# Designing a minibinder against a phosphopantetheinyl transferase

A binder that docks on a β-sheet has two chemical problems to solve. It must satisfy the backbone hydrogen-bonding groups along an exposed strand, and it must fit its side chains against those projecting from the sheet. Here the target is a 4'-phosphopantetheinyl transferase superfamily protein from Brevibacterium antiquum, possibly a single domain of it, and the binder has 85 residues. None of these binders has been made or assayed, and all structures and binding effects are predictions.

Target sequence: MLNAADQPILTGAAREPLWSQGFLGSITHSRGWCKVAVAQEGVLDYLGIDVEVAALIPENVARTIHSPDELRNAADQVQLADLTSVVIFSAKESVFKAYFQATTIKLAFSQIHMTLDGDGSFWASLAHSDLPSRFSSIAGAWTISEGYVMTAAFQLKS

Starting binder: MKYHLLLIRRKGGKVVFHSAETDDERVADLLLSAFRRIAASDDDDFDIDDLGFSPEEIEALRKKMSKNRDAFARLFSRLFRRLRR

Backbone model:
Amino acid sequence: MLNAADQPILTGAAREPLWSQGFLGSITHSRGWCKVAVAQEGVLDYLGIDVEVAALIPENVARTIHSPDELRNAADQVQLADLTSVVIFSAKESVFKAYFQATTIKLAFSQIHMTLDGDGSFWASLAHSDLPSRFSSIAGAWTISEGYVMTAAFQLKS
Amino acid sequence: MKYHLLLIRRKGGKVVFHSAETDDERVADLLLSAFRRIAASDDDDFDIDDLGFSPEEIEALRKKMSKNRDAFARLFSRLFRRLRR
Repeated sequence: MLNAADQPILTGAAREPLWSQGFLGSITHSRGWCKVAVAQEGVLDYLGIDVEVAALIPENVARTIHSPDELRNAADQVQLADLTSVVIFSAKESVFKAYFQATTIKLAFSQIHMTLDGDGSFWASLAHSDLPSRFSSIAGAWTISEGYVMTAAFQLKS
Repeated sequence: MKYHLLLIRRKGGKVVFHSAETDDERVADLLLSAFRRIAASDDDDFDIDDLGFSPEEIEALRKKMSKNRDAFARLFSRLFRRLRR
């Protein structure tokens, strides 16, 4: 952020906005659209959203995103064939955004253990994190529609 | 550019979701400004009518909100309720 105080929130060259007014926010961009979620802090502890083109991720890139066990377990729960890796990727991006907003901690892909469910939900756990126990896991949603993967990660307050 | 906006907030003691979409950046900025101000309020009854917009602006914003409830907002809302109870 070279000059974050003056950056438009909804630009095509979007940068993570400054959420300084007692609320949570997350923004994502793809292919001529922008999606923004805003939440009251008293409702959620953290919030992240992500959208990706629903496309095959090359195996060499996928290995930086998830373990073989993670992929196999997800594939057993969802019937997405070649799209399982991009769903895991998007879900981990949502988790990263949610925790970074709340904690400024930059989670690596290997620190996020992703479990997908066929009903459009996911559960993520953090391995070897310095985060307080209330931040050790997070739930979310995934969907594939019209050539896009869309995910959201959030944690209820209290 | 198309803009999709979602607001998650408390109203009347319940968690509610508002969604909107527009292809007009100025309308999107206005919606986002409204959503941020509602989200920043600690008053459950605070709503778009309380933000000082003209009647014409309120009508335009409500049209974008009421006609643009999408499948993602409904799915998100269902999953949120499932996680609470």

Initially, the binder's first strand pairs with target residues G32 to Q40. Its first helix lies against target L10 and F23, and its third helix covers a patch around target A152 and F154. Each mutant is made from, and compared with, the best design so far, called the working design. Residues belong to the binder unless marked as the target's.

## 1. L7F + A28D

L7, in the first strand, rests on target V38, while A28, in the first helix, grazes target L10.

The mutant is predicted to bind much worse and is set aside. F7 reaches target F23, D28 makes no stable contact, and the binder shifts, with R36 leaving target F23. The ring may compete for that space, but the new charge could also be responsible.

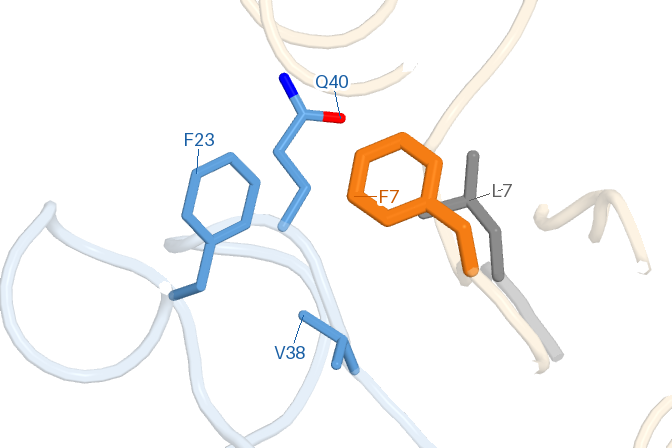
L7F beside target F23, V38 and Q40, with the old side chain gray, the new one orange and target residues blue. In every panel, a dashed line is a polar contact in that particular model; the description keeps to bonds found in a majority of the models.

## 2. A28D + L79I

A28 lies at the edge of target L10, and L79, in the third helix, contacts target S121 and A141.

This pair also comes out far behind in the prediction. The binder moves, D28 finds no partner, and I79 exchanges target S121 for F154. Isoleucine branches at its β-carbon, which suits a helix less well. A28D is common to both losses so far, though never tested alone.

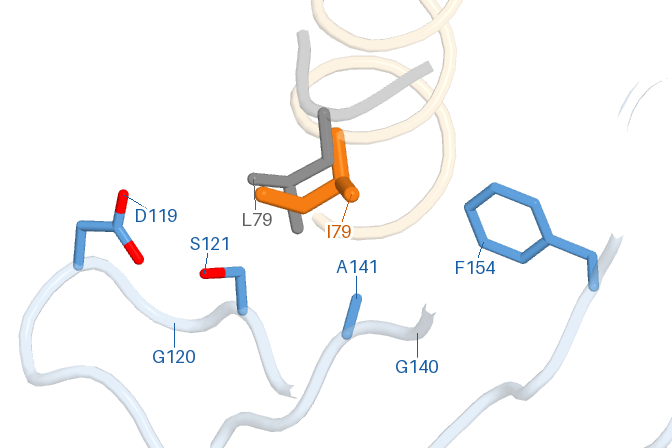
L79I near target S121, A141 and F154.

## 3. M1K + I8L + F76P

The N-terminal M1 covers target G32, W33 and C34. I8 pairs with the backbone of target V38 and Q40 and touches target A39. F76, in the third helix, lies on target A152 and F154.

The combination is predicted to be severely damaging, and no reliable complex emerges. Proline lacks the amide hydrogen that a helix needs, making F76P a plausible cause among the three.

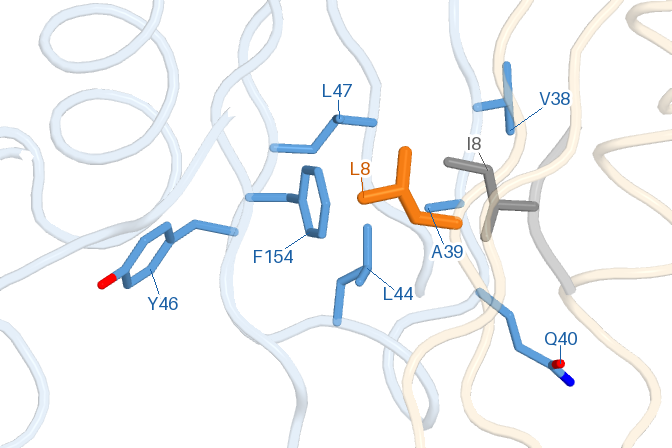
I8L near target V38, A39 and L44, with the mutant laid onto the working design's pose.

## 4. L7F + R9P + A39G

L7 contacts target V38, its strand neighbor R9 brushes target Q40 and V43, and A39, in the first helix, sits on target F23.

The mutant ranks far lower. F7 again reaches target F23, P9 stays peripheral, and G39 gives up target F23 while taking over the backbone hydrogen bond from S41 to target Q40. Proline may distort the strand and glycine loosen the helix, so L7F cannot be blamed alone.

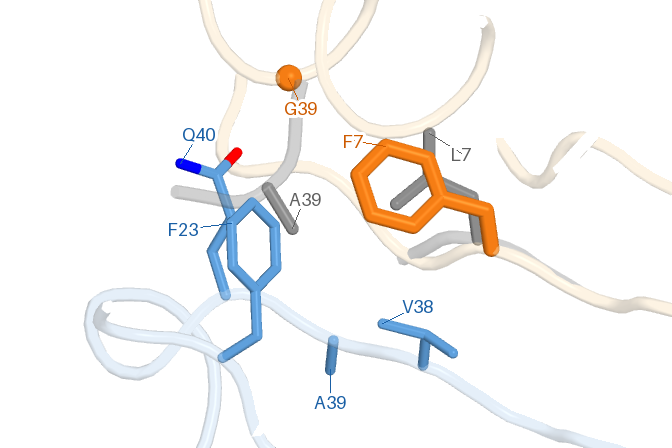
A39G and L7F around target F23, V38 and Q40.

## 5. R9S + D29Y + R36L + L79H

R9 skims target Q40 and V43. In the first helix, D29 skims target L10 and R36 lies on target F23. L79 meets target S121 and A141.

Together the changes are predicted to be tolerated, without a gain, and the starting design stays. Y29 reaches target Q7, P8 and L18, L36 adds target W19, and H79 adds target F154. The binder shifts, however, and the first strand loses packing on target A37 and V38, perhaps offsetting those additions.

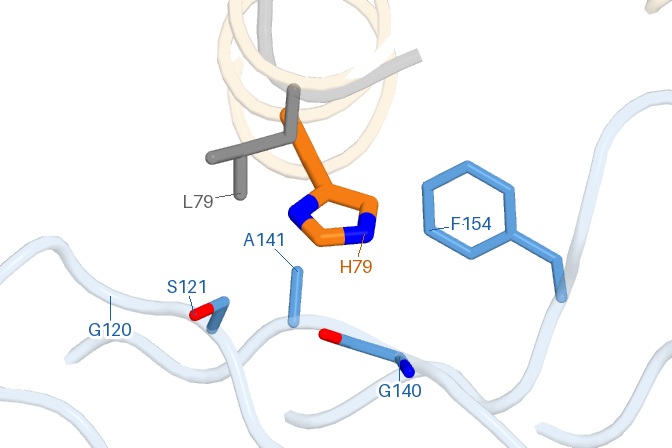
L79H among target S121, A141 and F154.

## 6. R9L + R10I + A39L + F80L

R9 is peripheral, whereas R10 hydrogen-bonds to target Q40 and G42 and touches target V43. A39 rests on target F23. F80, in the third helix, spans target V43, L44, F154 and L156.

Predicted binding is much worse, with no dependable placement of the binder. Isoleucine cannot make arginine's side-chain hydrogen bonds, and leucine may crowd position 39 while underfilling position 80. These possibilities cannot be separated.

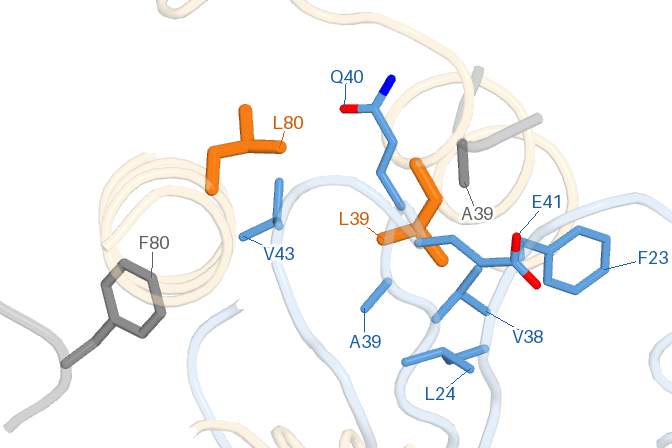
A39L and F80L near target F23, Q40 and V43, with the mutant laid onto the working design's pose.

## 7. A39V + R82V

A39 touches target F23, and R82, in the third helix, forms a salt bridge with target D119.

The mutant scores below the working design. V39 keeps target F23 and adds Q40, but V82 hardly reaches target D119. Losing the charge pair is a likely cost, as is placing two β-branched residues in helices.

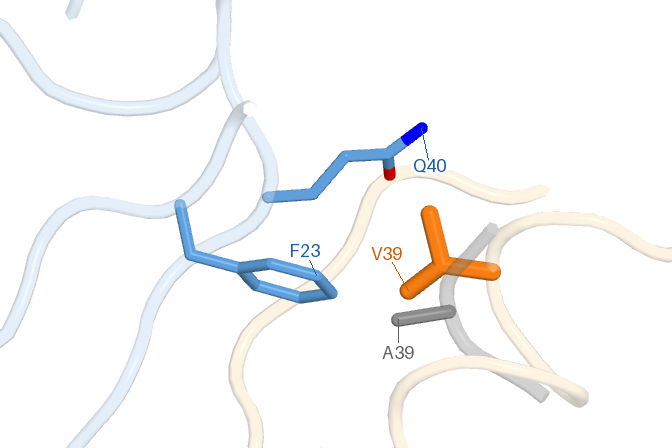
A39V beside target F23 and Q40, with the old binder laid onto the new pose.

## 8. I8T + D29M

I8 lies in the paired strand against target A39, while D29 makes only glancing contact with target L10.

The pair comes out far behind, and the prediction offers no trustworthy complex. Threonine keeps isoleucine's branching but is smaller and polar, which may suit this nonpolar spot poorly. An effect of M29 cannot be excluded.

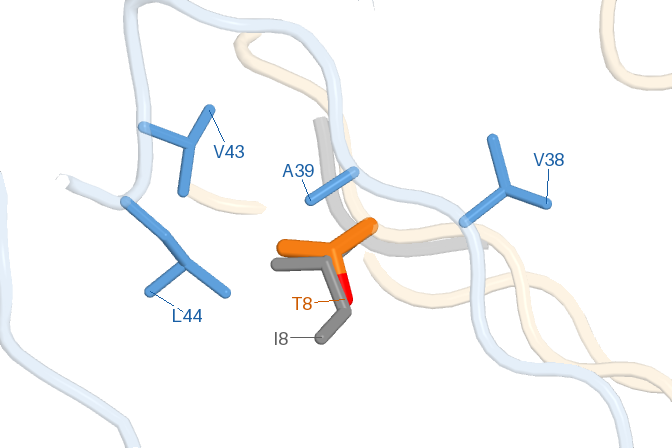
I8T near target V38, A39, V43 and L44.

## 9. L6V + R36Y

L6 pairs with the backbone of target V36 and V38 and leans on target A37. R36 lies against target F23.

The mutant is predicted to bind better and becomes the working design. V6 loses target A37 but keeps the pairing, and valine generally favors strands. Y36 contacts target S20 and F23 and hydrogen-bonds to the backbone of target S20. A ring with a polar tip plausibly suits an aromatic neighbor beside exposed backbone, although either change could supply the gain.

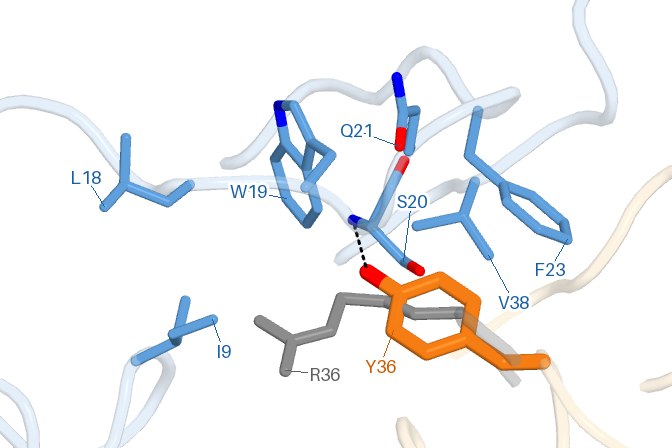
R36Y near target W19, S20 and F23.

## 10. I58S + F76L + F80Y

I58, in the second helix, has no lasting target contact. In the current working design neither does F80, while F76 lies on target A37, I49, A152 and F154.

The set is predicted to be advantageous, and all three changes are carried forward. S58 remains off the interface, L76 touches its patch only lightly, and Y80 settles on target F154 and L156. The smaller residue at 76 may let the helix seat differently, though no mutant isolates this effect.

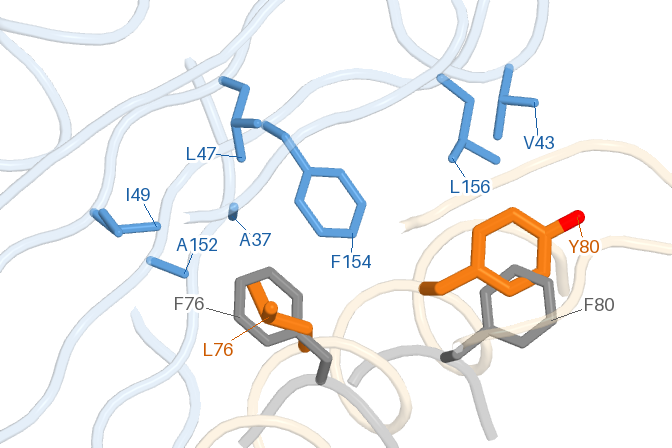
F76L and F80Y near target I49, A152, F154 and L156.

## 11. M1R + I8A + L79V + Y80F

M1 covers target G32 to C34, and I8 touches target A39. L79 now spans target G140, A141 and A152 to F154, while Y80 lies on target F154 and L156.

This mutant ranks far lower. R1 and A8 keep their predecessors' partners, but V79 loses target A152 and A153, and F80 loses target F154. Thinner packing under the helix may explain the drop. Alanine may also leave a gap at position 8, where leucine and threonine likewise accompany large losses.

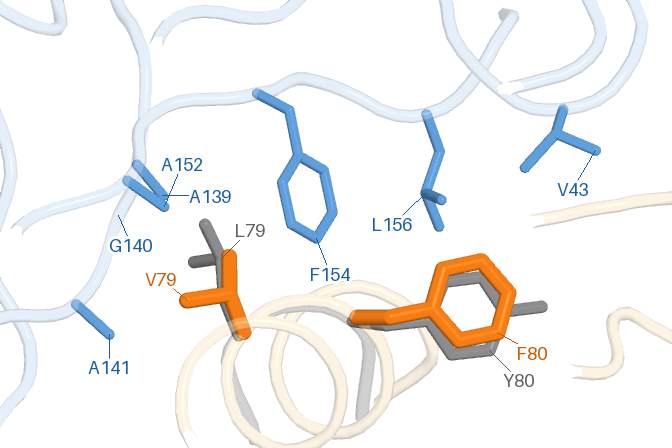
L79V and Y80F near target A141, A152, F154 and L156.

## 12. H4E + E21I + F46Y + K64A

H4, in the paired strand, lies against target W33 and K35 and hydrogen-bonds to that lysine. E21, in the second strand, grazes target W33. Loop residue F46 and second-helix residue K64 make no stable target contact.

The mutant comes out ahead in the prediction and replaces the working design. E4 preserves the backbone pairing and forms a salt bridge with target K35, while I21 packs against target W33. Y46 and A64 stay off the interface. Charge complementarity and nonpolar cover for the tryptophan are the likeliest contributors.

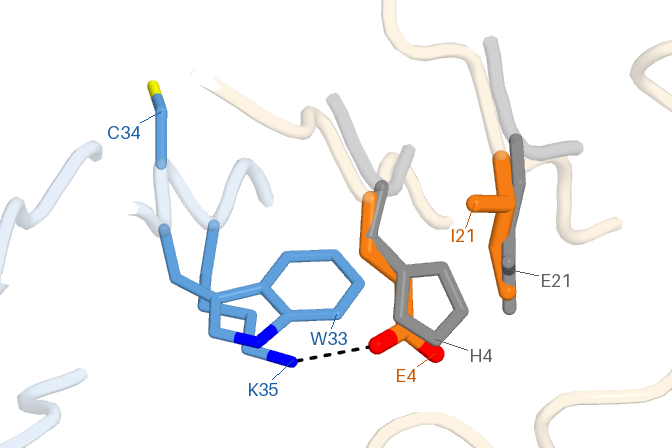
H4E and E21I beside target W33, C34 and K35.

## 13. E4W + R84I

E4 holds the salt bridge to target K35, and R84, near the C-terminus, rests on target L156.

The mutant is predicted to bind worse. W4 reaches target I49, D50, V51 and M150, but the salt bridge is gone and I84 scarcely meets target L156. The binder shifts, and Y36 loses its hydrogen bond to target S20. The bulky ring appears to gain packing at the expense of specific polar interactions.

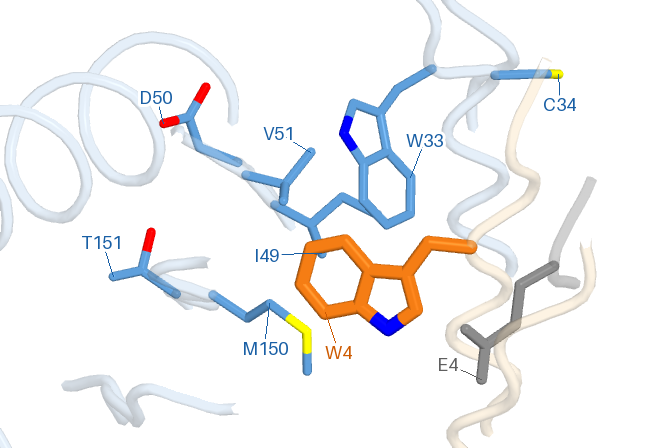
E4W among target W33, I49, V51 and M150.

## 14. M1Y + Y3L + F72Y + R78H

M1 covers target G32 to C34, and Y3 touches target C34. In the third helix, F72 contacts target K35, V36, I49 and M150, while R78 hydrogen-bonds to the backbone of target G120 and W142.

These changes score below the working design. L3 adds target V36, and Y72 hydrogen-bonds to the backbone of target D50 and T151. However, Y1 largely lifts away and the shorter H78 loses arginine's hydrogen bonds, losses that probably outweigh the additions.

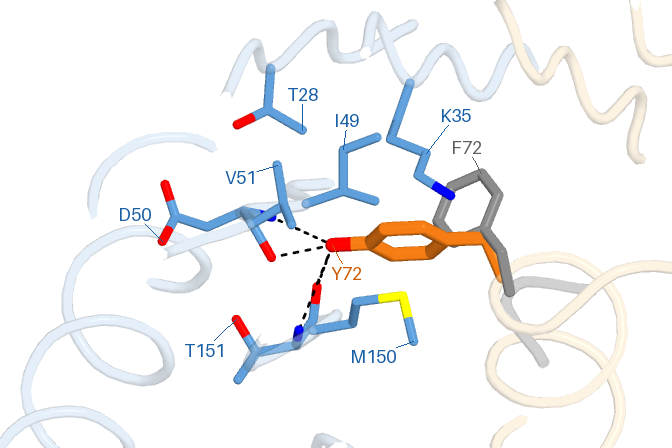
F72Y near target K35, I49, D50, M150 and T151.

## 15. K2E + D29E

K2 pairs with the backbone of target G32 and C34 and touches target W33. D29 skirts target P8, I9 and L10.

The mutant ranks level with the working design, which is retained. E2 keeps the same contacts, as expected if the backbone does most of the work. The longer E29 hydrogen-bonds to the backbone of target I9, L10 and T11, perhaps merely replacing bonds to water.

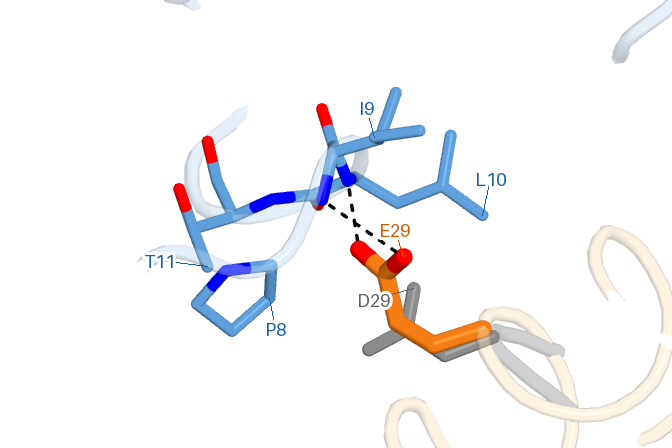
D29E beside target P8, I9, L10 and T11.

## 16. K2R + R9L

K2 lies on target W33 at the start of the paired strand, and R9 now leans on target Q40.

The changes are predicted to be tolerated but bring no advantage, so they are not kept. R2 and L9 have the same partners as before, suggesting that neither position depends on a particular charge.

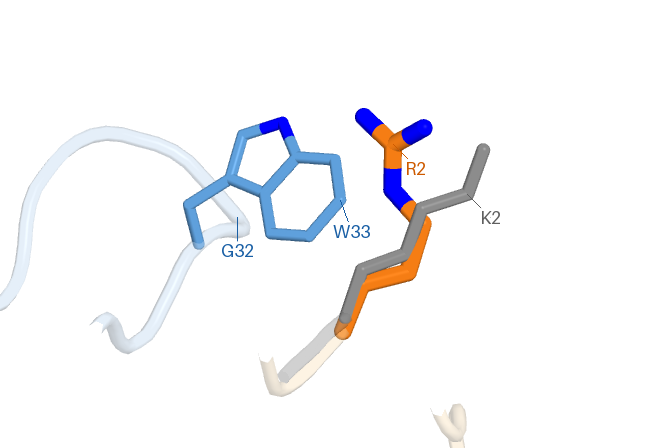
K2R beside target G32 and W33.

## What the target wants

The best design is mutant 12, which carries L6V + R36Y + I58S + F76L + F80Y + H4E + E21I + F46Y + K64A. It is predicted to bind far better than the start, with a confidently modelled interface.

Final binder: MKYELVLIRRKGGKVVFHSAITDDERVADLLLSAFYRIAASDDDDYDIDDLGFSPEESEALRKAMSKNRDAFARLLSRLYRRLRR

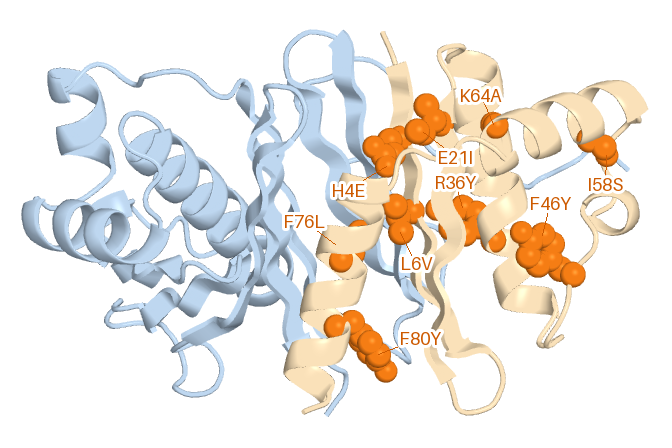
The final complex, with the target pale blue, the binder pale orange and side chains that differ from the start as orange spheres.

Most changes come in groups, so individual preferences remain inferences. The predictions favor an unbroken first strand paired with target G32 to Q40, with methionine at 1, glutamate at 4 facing target K35, valine at 6, leucine at 7 and isoleucine at 8. Isoleucine at 21 covers target W33. Near target F23, they favor tyrosine at 36 and a small alanine at 39.

On the third helix, they favor F72, L75, L79, Y80 and L83 over the largely nonpolar surface that includes target A141, M150, F154 and L156. Arginines at 78 and 82 reach the target's backbone and its D119, respectively. Positions 2, 9 and 29 accept some variety.

The predictions argue against proline in the paired strand or third helix, aspartate at 28, β-branching at 79, replacing I8 or A39, and giving up a salt bridge simply to add nonpolar contact.